# Designing a nanobody against NXNL2

Target, human nucleoredoxin-like protein 2 (NXNL2): MVDILGERHLVTCKGATVEAEAALQNKVVALYFAAARCAPSRDFTPLLCDFYTALVAEARRPAPFEVVFVSADGSSQEMLDFMRELHGAWLALPFHDPYRHELRKRYNVTAIPKLVIVKQNGEVITNKGRKQIRERGLACFQDWVEAADIFQNFSV

Starting nanobody, numbered sequentially along the chain: QLQLVESGGGLVQPGGSLRLSCEASGFTFSDYAMGWYRQAPGKQRELVAFITSGGSTNYADSVKGRFTISRDNAKNTVYLQMNSLRPEDTAIYYCAAGEYTITWDSGSYYVTYDYWGKGTPVTVSS

Predicted complex (target, then binder):
């Protein structure tokens, strides 16, 4: 994740800080652009949570997959409440990190919710992650991990 | 692949009622907005009603108070209850499924419909 997140820190819903490079190394990364007050974001987030939980949290062999929430919320409290209410056990850019806006520009995100699947170097595997999860469920991850050229055993 | 199959159309007298159904086959209904559109001969296809994945509804002015859209996610089915039917409601009725989004800058919504049914004809005539 050096090219797009560099030496940045990410946060959990409990406020713990982790280093992005260590947390995202050798994984398919989903950049999740969303907001608490956005009705379709609230509708999609549980579906993404089920997807993540099946691949990572409850899998016998966890898949090499991580979600980084890029919040469009208006306050830190709104962001954290959203994460605690609906999100899975994934990561986010800190609310006060202005890099949230640079990622939006880089991936040309004009509407939310948006799920952009990227390689370690930030190259887009697909900008239609929401549609693929909606239509294919867990099967879409096989295409993502193949495109990322990551070989690792996992169960799904 | 998502497929949409409409049913419930037919011939009905003015003032009558029909209930249209649209069933999605092959996967879960979640995260789709669903809409009913209609096209009368010689006219453009127009929105009748839509319902979001969260259950919020919107209606064309010409059908408000007479038509009701609903969804049953367990059955992957959306319904259109049509009451007090008029001759001008005569059309082919299409079911559509799409992605509901909100623009980052303005907060405006839009739906991009990926899938359309083949349509079910409704004729309102004496």
């Amino acid at each position: 994740m050096v090219d797009i997140l560099g030496e940045r820190h990410l946060v959990t819903c409990k406020g713990a800080t982790v280093e992005a490079e260590a947390a995202l190394q050798n994984k398919v990364v989903a950049l999740y652009f969303a907001a608490a007050r956005c009705a379709p974001s609230r509708d999609f987030t549980p579906l993404l949570c089920d997807f993540y939980t099946a691949l990572v949290a409850e899998a016998r062999r966890p898949a090499p997959f991580e979600v980084v929430f890029v919040s469009a919320d208006g306050s830190s409290q709104e962001m954290l409440d959203f994460m605690r209410e609906l999100h899975g056990a994934w990561l986010a850019l800190p609310f006060h990190d202005p890099y949230r806006h640079e990622l939006r520009k880089r991936y040309n995100v004009t509407a939310i919710p948006k799920l952009v699947i990227v390689k370690q170097n930030g190259e887009v595997i697909t900008n239609k992650g929401r549609k693929q999860i909606r239509e294919r469920g867990l099967a879409c991850f096989q295409d993502w991990v193949e495109a990322a050229d990551i070989f690792q055993n996992f169960s799904v | 692949q998502l497929q949409l199959v409409e049913s419930g159309g037919g011939l009905v007298q003015p003032g009558g009622s029909l209930r249209l159904s649209c069933e999605a086959s092959g996967f879960t209904f979640s995260d789709y907005a669903m809409g009913w559109y209609r096209q009368a001969p010689g006219k453009q296809r127009e929105l009748v009603a839509f319902i979001t994945s969260g259950g919020s509804t919107n209606y064309a002015d010409s059908v408000k108070g007479r038509f009701t859209i609903s969804r049953d996610n367990a059955k992957n089915t959306v319904y259109l209850q049509m009451n007090s039917l008029r001759p001008e409601d005569t059309a082919i009725y299409y079911c559509a499924a799409g992605e509901y989004t909100i623009t980052w800058d303005s907060g405006s919504y839009y739906v991009t419909y990926d899938y359309w049914g083949k349509g079910t004809p409704v004729t309102v005539s004496s």

None of these binders was made or assayed; all structures and outcomes are computed predictions.

## CDR3 beside target Thr110 and Ala111

What do T103E, S108T and Y110E do in the binder's CDR3 loop?

Prediction: The design ranks about level with the start, which remains the running best. Binder Glu103, like the threonine before it, only grazes target Thr110 and Ala111, and position 108 makes no lasting contact. Binder Tyr110 rested against Ala111, whereas the glutamate hardly reaches it.

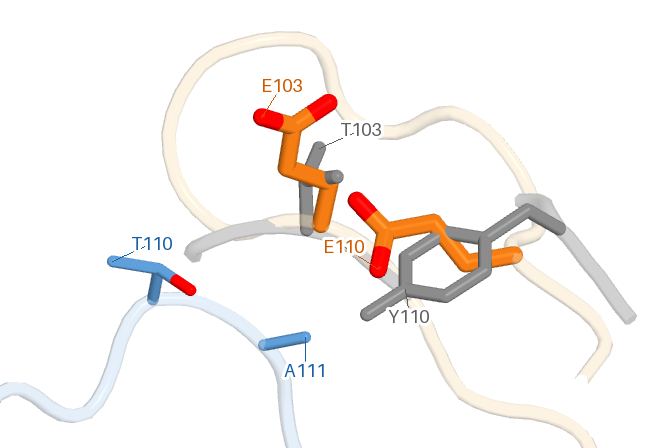
T103E and Y110E near target Thr110 and Ala111, with old side chains in gray, new ones in orange and target residues in blue. Throughout, dashed lines are the polar contacts of just the one model drawn; the text follows the consensus of the predictions, so the two can differ.

What if T103E is paired with Y110T?

Prediction: This design ranks far higher and becomes the running best. Binder position 110 gives up its packing on target Ala111, Glu103 stays peripheral, and binder Thr101 settles against target Ile112. These modest changes do not readily explain so large a gain, and neither substitution can take sole credit.

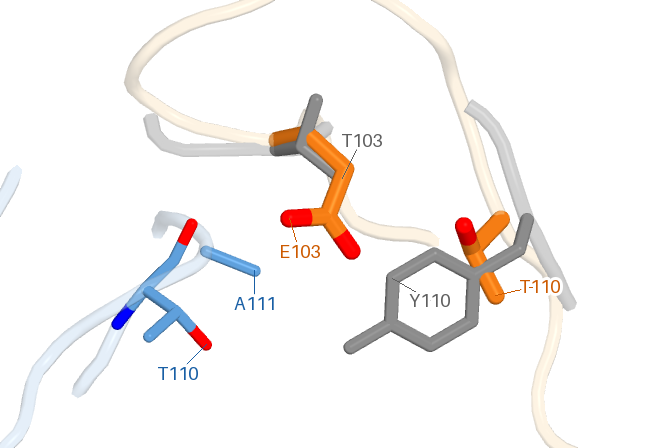
T103E and Y110T beside target Thr110 and Ala111.

How does the binder respond to T110V?

Prediction: Binding is predicted to weaken sharply, so threonine stays. Neither side chain holds a contact with the target. In CDR1, however, binder Asp31 loses its packing on target Phe44 and its salt bridges to target Arg130 and Arg134. How exchanging a hydroxyl for a methyl group would cause this is unclear.

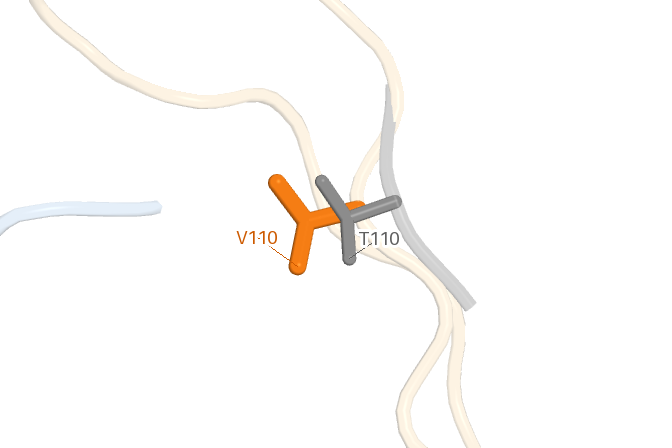
T110V in the binder, with no target residue near enough to draw.

## CDR3 and the target's arginines

What follows from D105P together with T110E?

Prediction: The pair is predicted to stabilize the complex slightly, and both substitutions are carried forward. Binder Pro105 cannot keep aspartate's salt bridge to target Arg104, and Glu110 just brushes target Ala111. Binder Trp104 shifts from target Phe33 and Val109 toward Ala35. Proline may restrict the loop's shape, but its effect is not separated from glutamate's here.

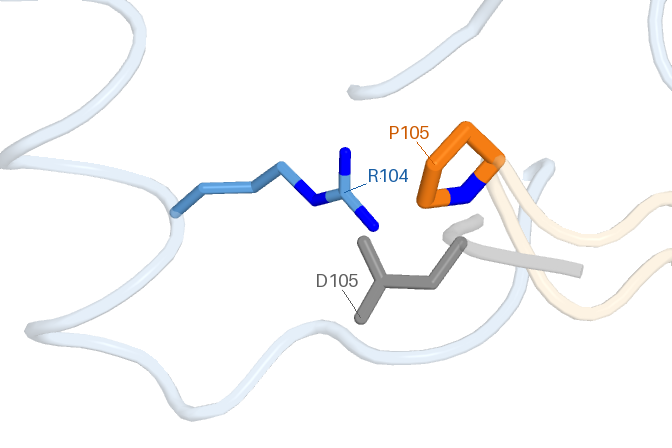
D105P next to target Arg104.

How do E99D and the reversal P105D fare?

Prediction: They rank far lower and are dropped. Binder Glu99 both packs against and forms salt bridges with target Arg130 and Arg134; the shorter aspartate keeps only the bridges. Binder Asp31 also loses its hold on these arginines and Phe44. Reach at position 99 may therefore matter, and the restored bridge from Asp105 to target Arg104 does not compensate.

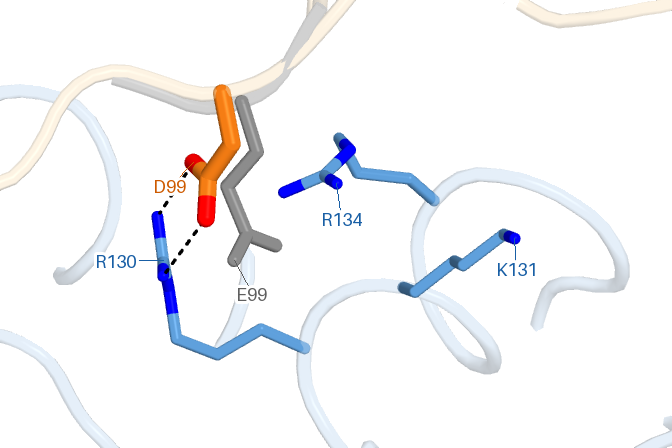
E99D with target Arg130, Lys131 and Arg134.

## The middle of CDR3

What happens when E103V accompanies P105D?

Prediction: This combination is expected to reduce affinity greatly, leaving the running best unchanged. Binder Val103 skims target Thr110 and Ala111 just as glutamate did, and Asp105 forms no bridge to target Arg104 this time. The likelier cost is indirect, since binder Asp31 again loses its packing and salt bridges.

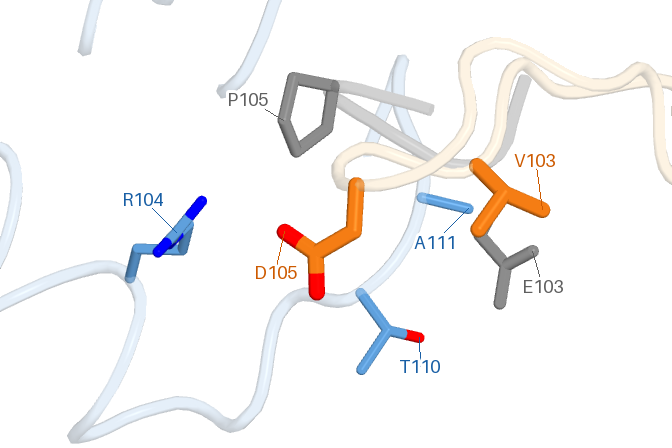
E103V and P105D near target Arg104, Thr110 and Ala111.

And if E103V comes with I102M?

Prediction: The design ranks lower and is set aside. Binder Met102, hydrophobic like isoleucine, preserves the packing on target Cys38 and Pro40 and the backbone hydrogen bond with target Ile112. Val103 remains marginal. Both designs carrying it lose the binder's Asp31 contacts, which casts suspicion on valine without isolating it.

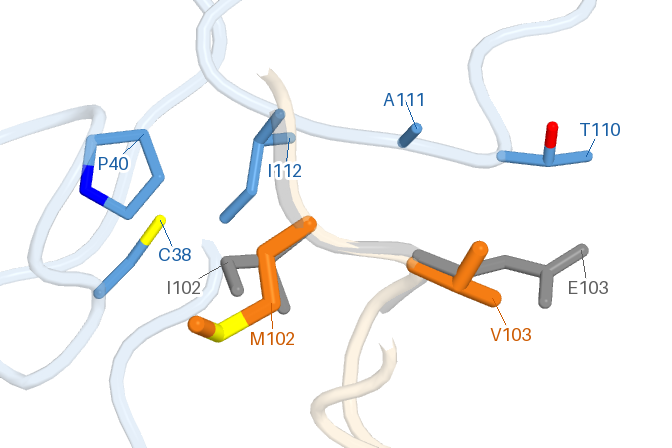
I102M and E103V among target Cys38, Pro40, Thr110, Ala111 and Ile112.

What is the effect of Y100F with P105D?

Prediction: Modelled binding is essentially unchanged, and the running best stands. Like tyrosine, binder Phe100 lies against target Pro40 and hydrogen-bonds through its backbone to target Arg130. Neither contact needs the hydroxyl, which appears dispensable. Binder Asp105 regains its bridge to target Arg104.

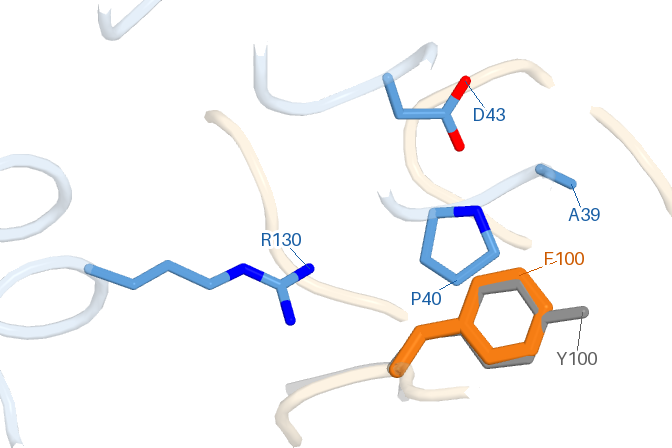
Y100F with target Ala39, Pro40, Asp43 and Arg130.

## CDR1 at the target helix

What does S30R do in CDR1?

Prediction: It is predicted to improve binding slightly and joins the running best. Binder Ser30 made only glancing contact with target Leu47 and Arg134. The longer, positive arginine lies along Leu47 and forms a salt bridge with target Asp50, plausibly suiting a helix face that is both hydrophobic and acidic.

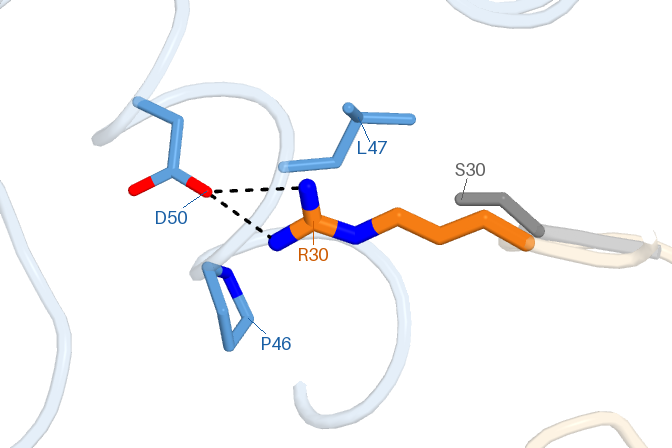
S30R beside target Pro46, Leu47 and Asp50.

## CDR1 and the CDR3 stretch around Trp104

How does a design with R30S, W104L and P105D compare?

Prediction: It ranks far lower and is not kept. Binder Trp104 nestled among target Ala35, Arg37, Cys38 and Ile112 and hydrogen-bonded to the backbone of Ala72. Leucine keeps the backbone bond with target Thr110 but packs only on Thr110 and Ile112. Losing the large indole ring probably hurts, although the binder's Arg30 and Asp31 contacts also vanish, and Asp105 finds no partner.

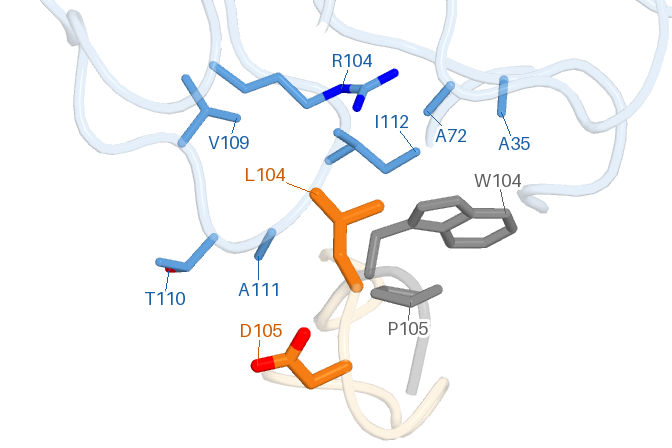
W104L and P105D with target residues including Ala35, Ala72, Arg104, Thr110 and Ile112.

What about R30S and P105D alongside S108K?

Prediction: Together they are predicted to destabilize the complex severely, so none is retained. Binder Ser30 forfeits the contacts with target Leu47 and Asp50, while Asp105 bridges to target Arg104. Lys108, like serine, has no stable target contact. Binder Asp31 disengages again, which may account for the size of the drop, though the trigger is unclear.

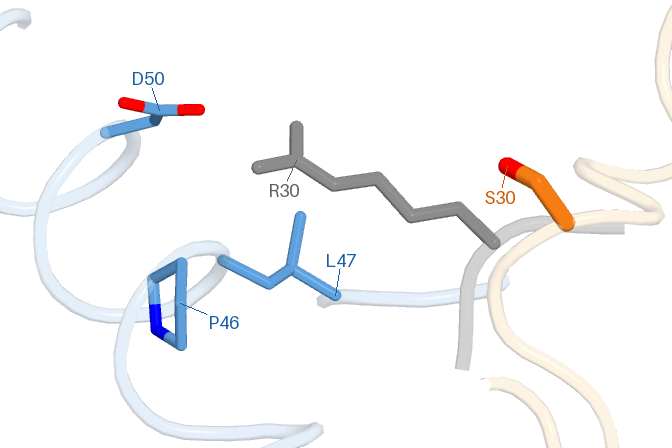
R30S near target Pro46, Leu47 and Asp50.

What does P105D do alone?

Prediction: The ranking hardly moves, and proline stays. Binder Asp105 forms a salt bridge with target Arg104 where proline had no persistent contact. Meanwhile binder Trp104 trades packing partners and Glu99 stops packing on target Arg134. These shifts may offset the bridge, or the bridge may simply be worth little.

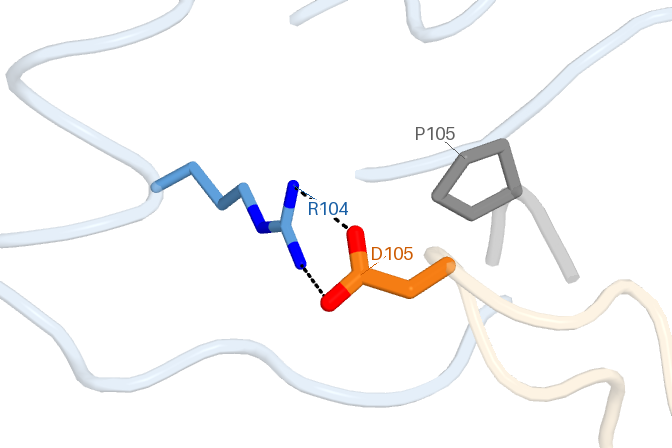
P105D next to target Arg104.

## CDR2 and target Asp43

What results from S56R in CDR2, combined with R30S and P105D?

Prediction: The substitutions are predicted to impair binding and are discarded. Binder Arg56 reaches target Ala39 and pairs with the negative Asp43, where serine had no regular partner, and Asp105 bridges to target Arg104. These gains apparently fail to cover the loss of the binder's Arg30 contacts and of Trp104's hydrogen bond to target Ala72.

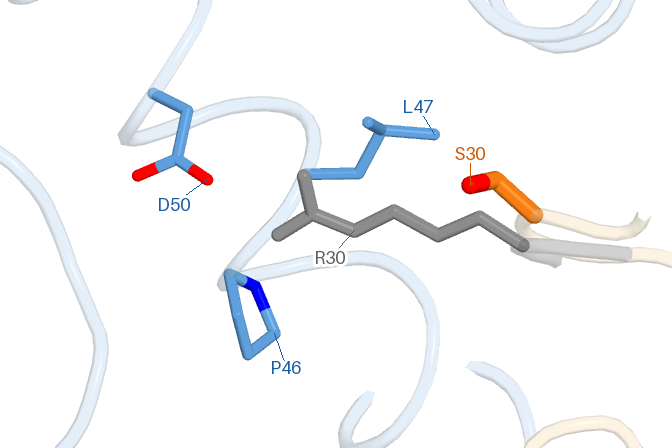
R30S with target Pro46, Leu47 and Asp50.

How does S53M fare with R30S and P105D?

Prediction: The design ranks far lower, and the running best holds. Binder Met53 presses against target Asp43, which serine only grazed, and a nonpolar side chain may suit that carboxylate poorly. The blame cannot be assigned to it alone, because the binder's Arg30 and Asp31 contacts also disappear and Asp105 makes no bridge.

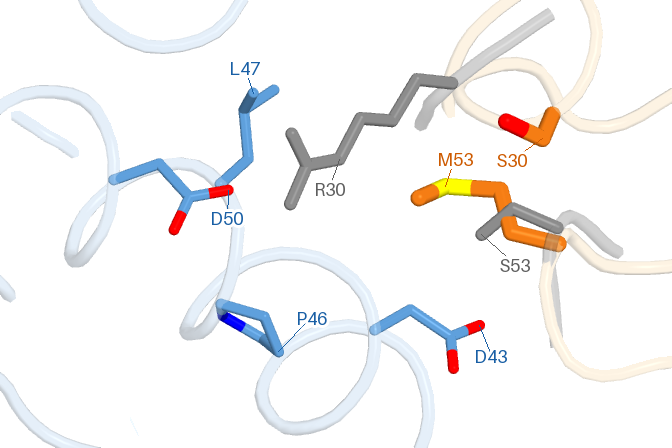
R30S and S53M near target Asp43, Pro46, Leu47 and Asp50.

## The whole interface

The best design overall carries S30R, T103E, D105P and Y110E. It ranks far higher than the start, and its interface is predicted with confidence.

Final sequence: QLQLVESGGGLVQPGGSLRLSCEASGFTFRDYAMGWYRQAPGKQRELVAFITSGGSTNYADSVKGRFTISRDNAKNTVYLQMNSLRPEDTAIYYCAAGEYTIEWPSGSYEVTYDYWGKGTPVTVSS

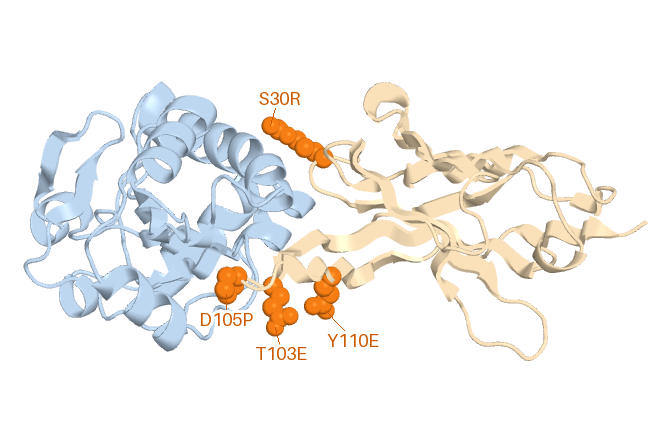
The final complex, with the target in pale blue, the binder in pale orange and side chains that differ from the start as orange spheres.

The predictions favor acidic binder residues, Asp31 and the long Glu99, facing target Arg130 and Arg134. Asp31 is never substituted, so its importance is inferred, but it loses its contacts in every large setback. Nearby, binder Asp114 pairs with target Lys131, and binder Tyr115 hydrogen-bonds to target Glu135.

In CDR3, they favor an aromatic ring at 100 against target Pro40, a hydrophobic residue at 102 and tryptophan at 104, with backbone bonds to target Ile112 and Thr110. Arginine at binder position 30 adds a little, while 105 accepts proline or aspartate.

Valine at binder position 110 is disfavored. So are designs carrying Asp99, Val103, Leu104, Lys108, Met102, Met53 or Arg56, although these appear only alongside other substitutions. An added salt bridge does not ensure a higher rank, and even a substitution outside the contact surface can unsettle the modelled interface.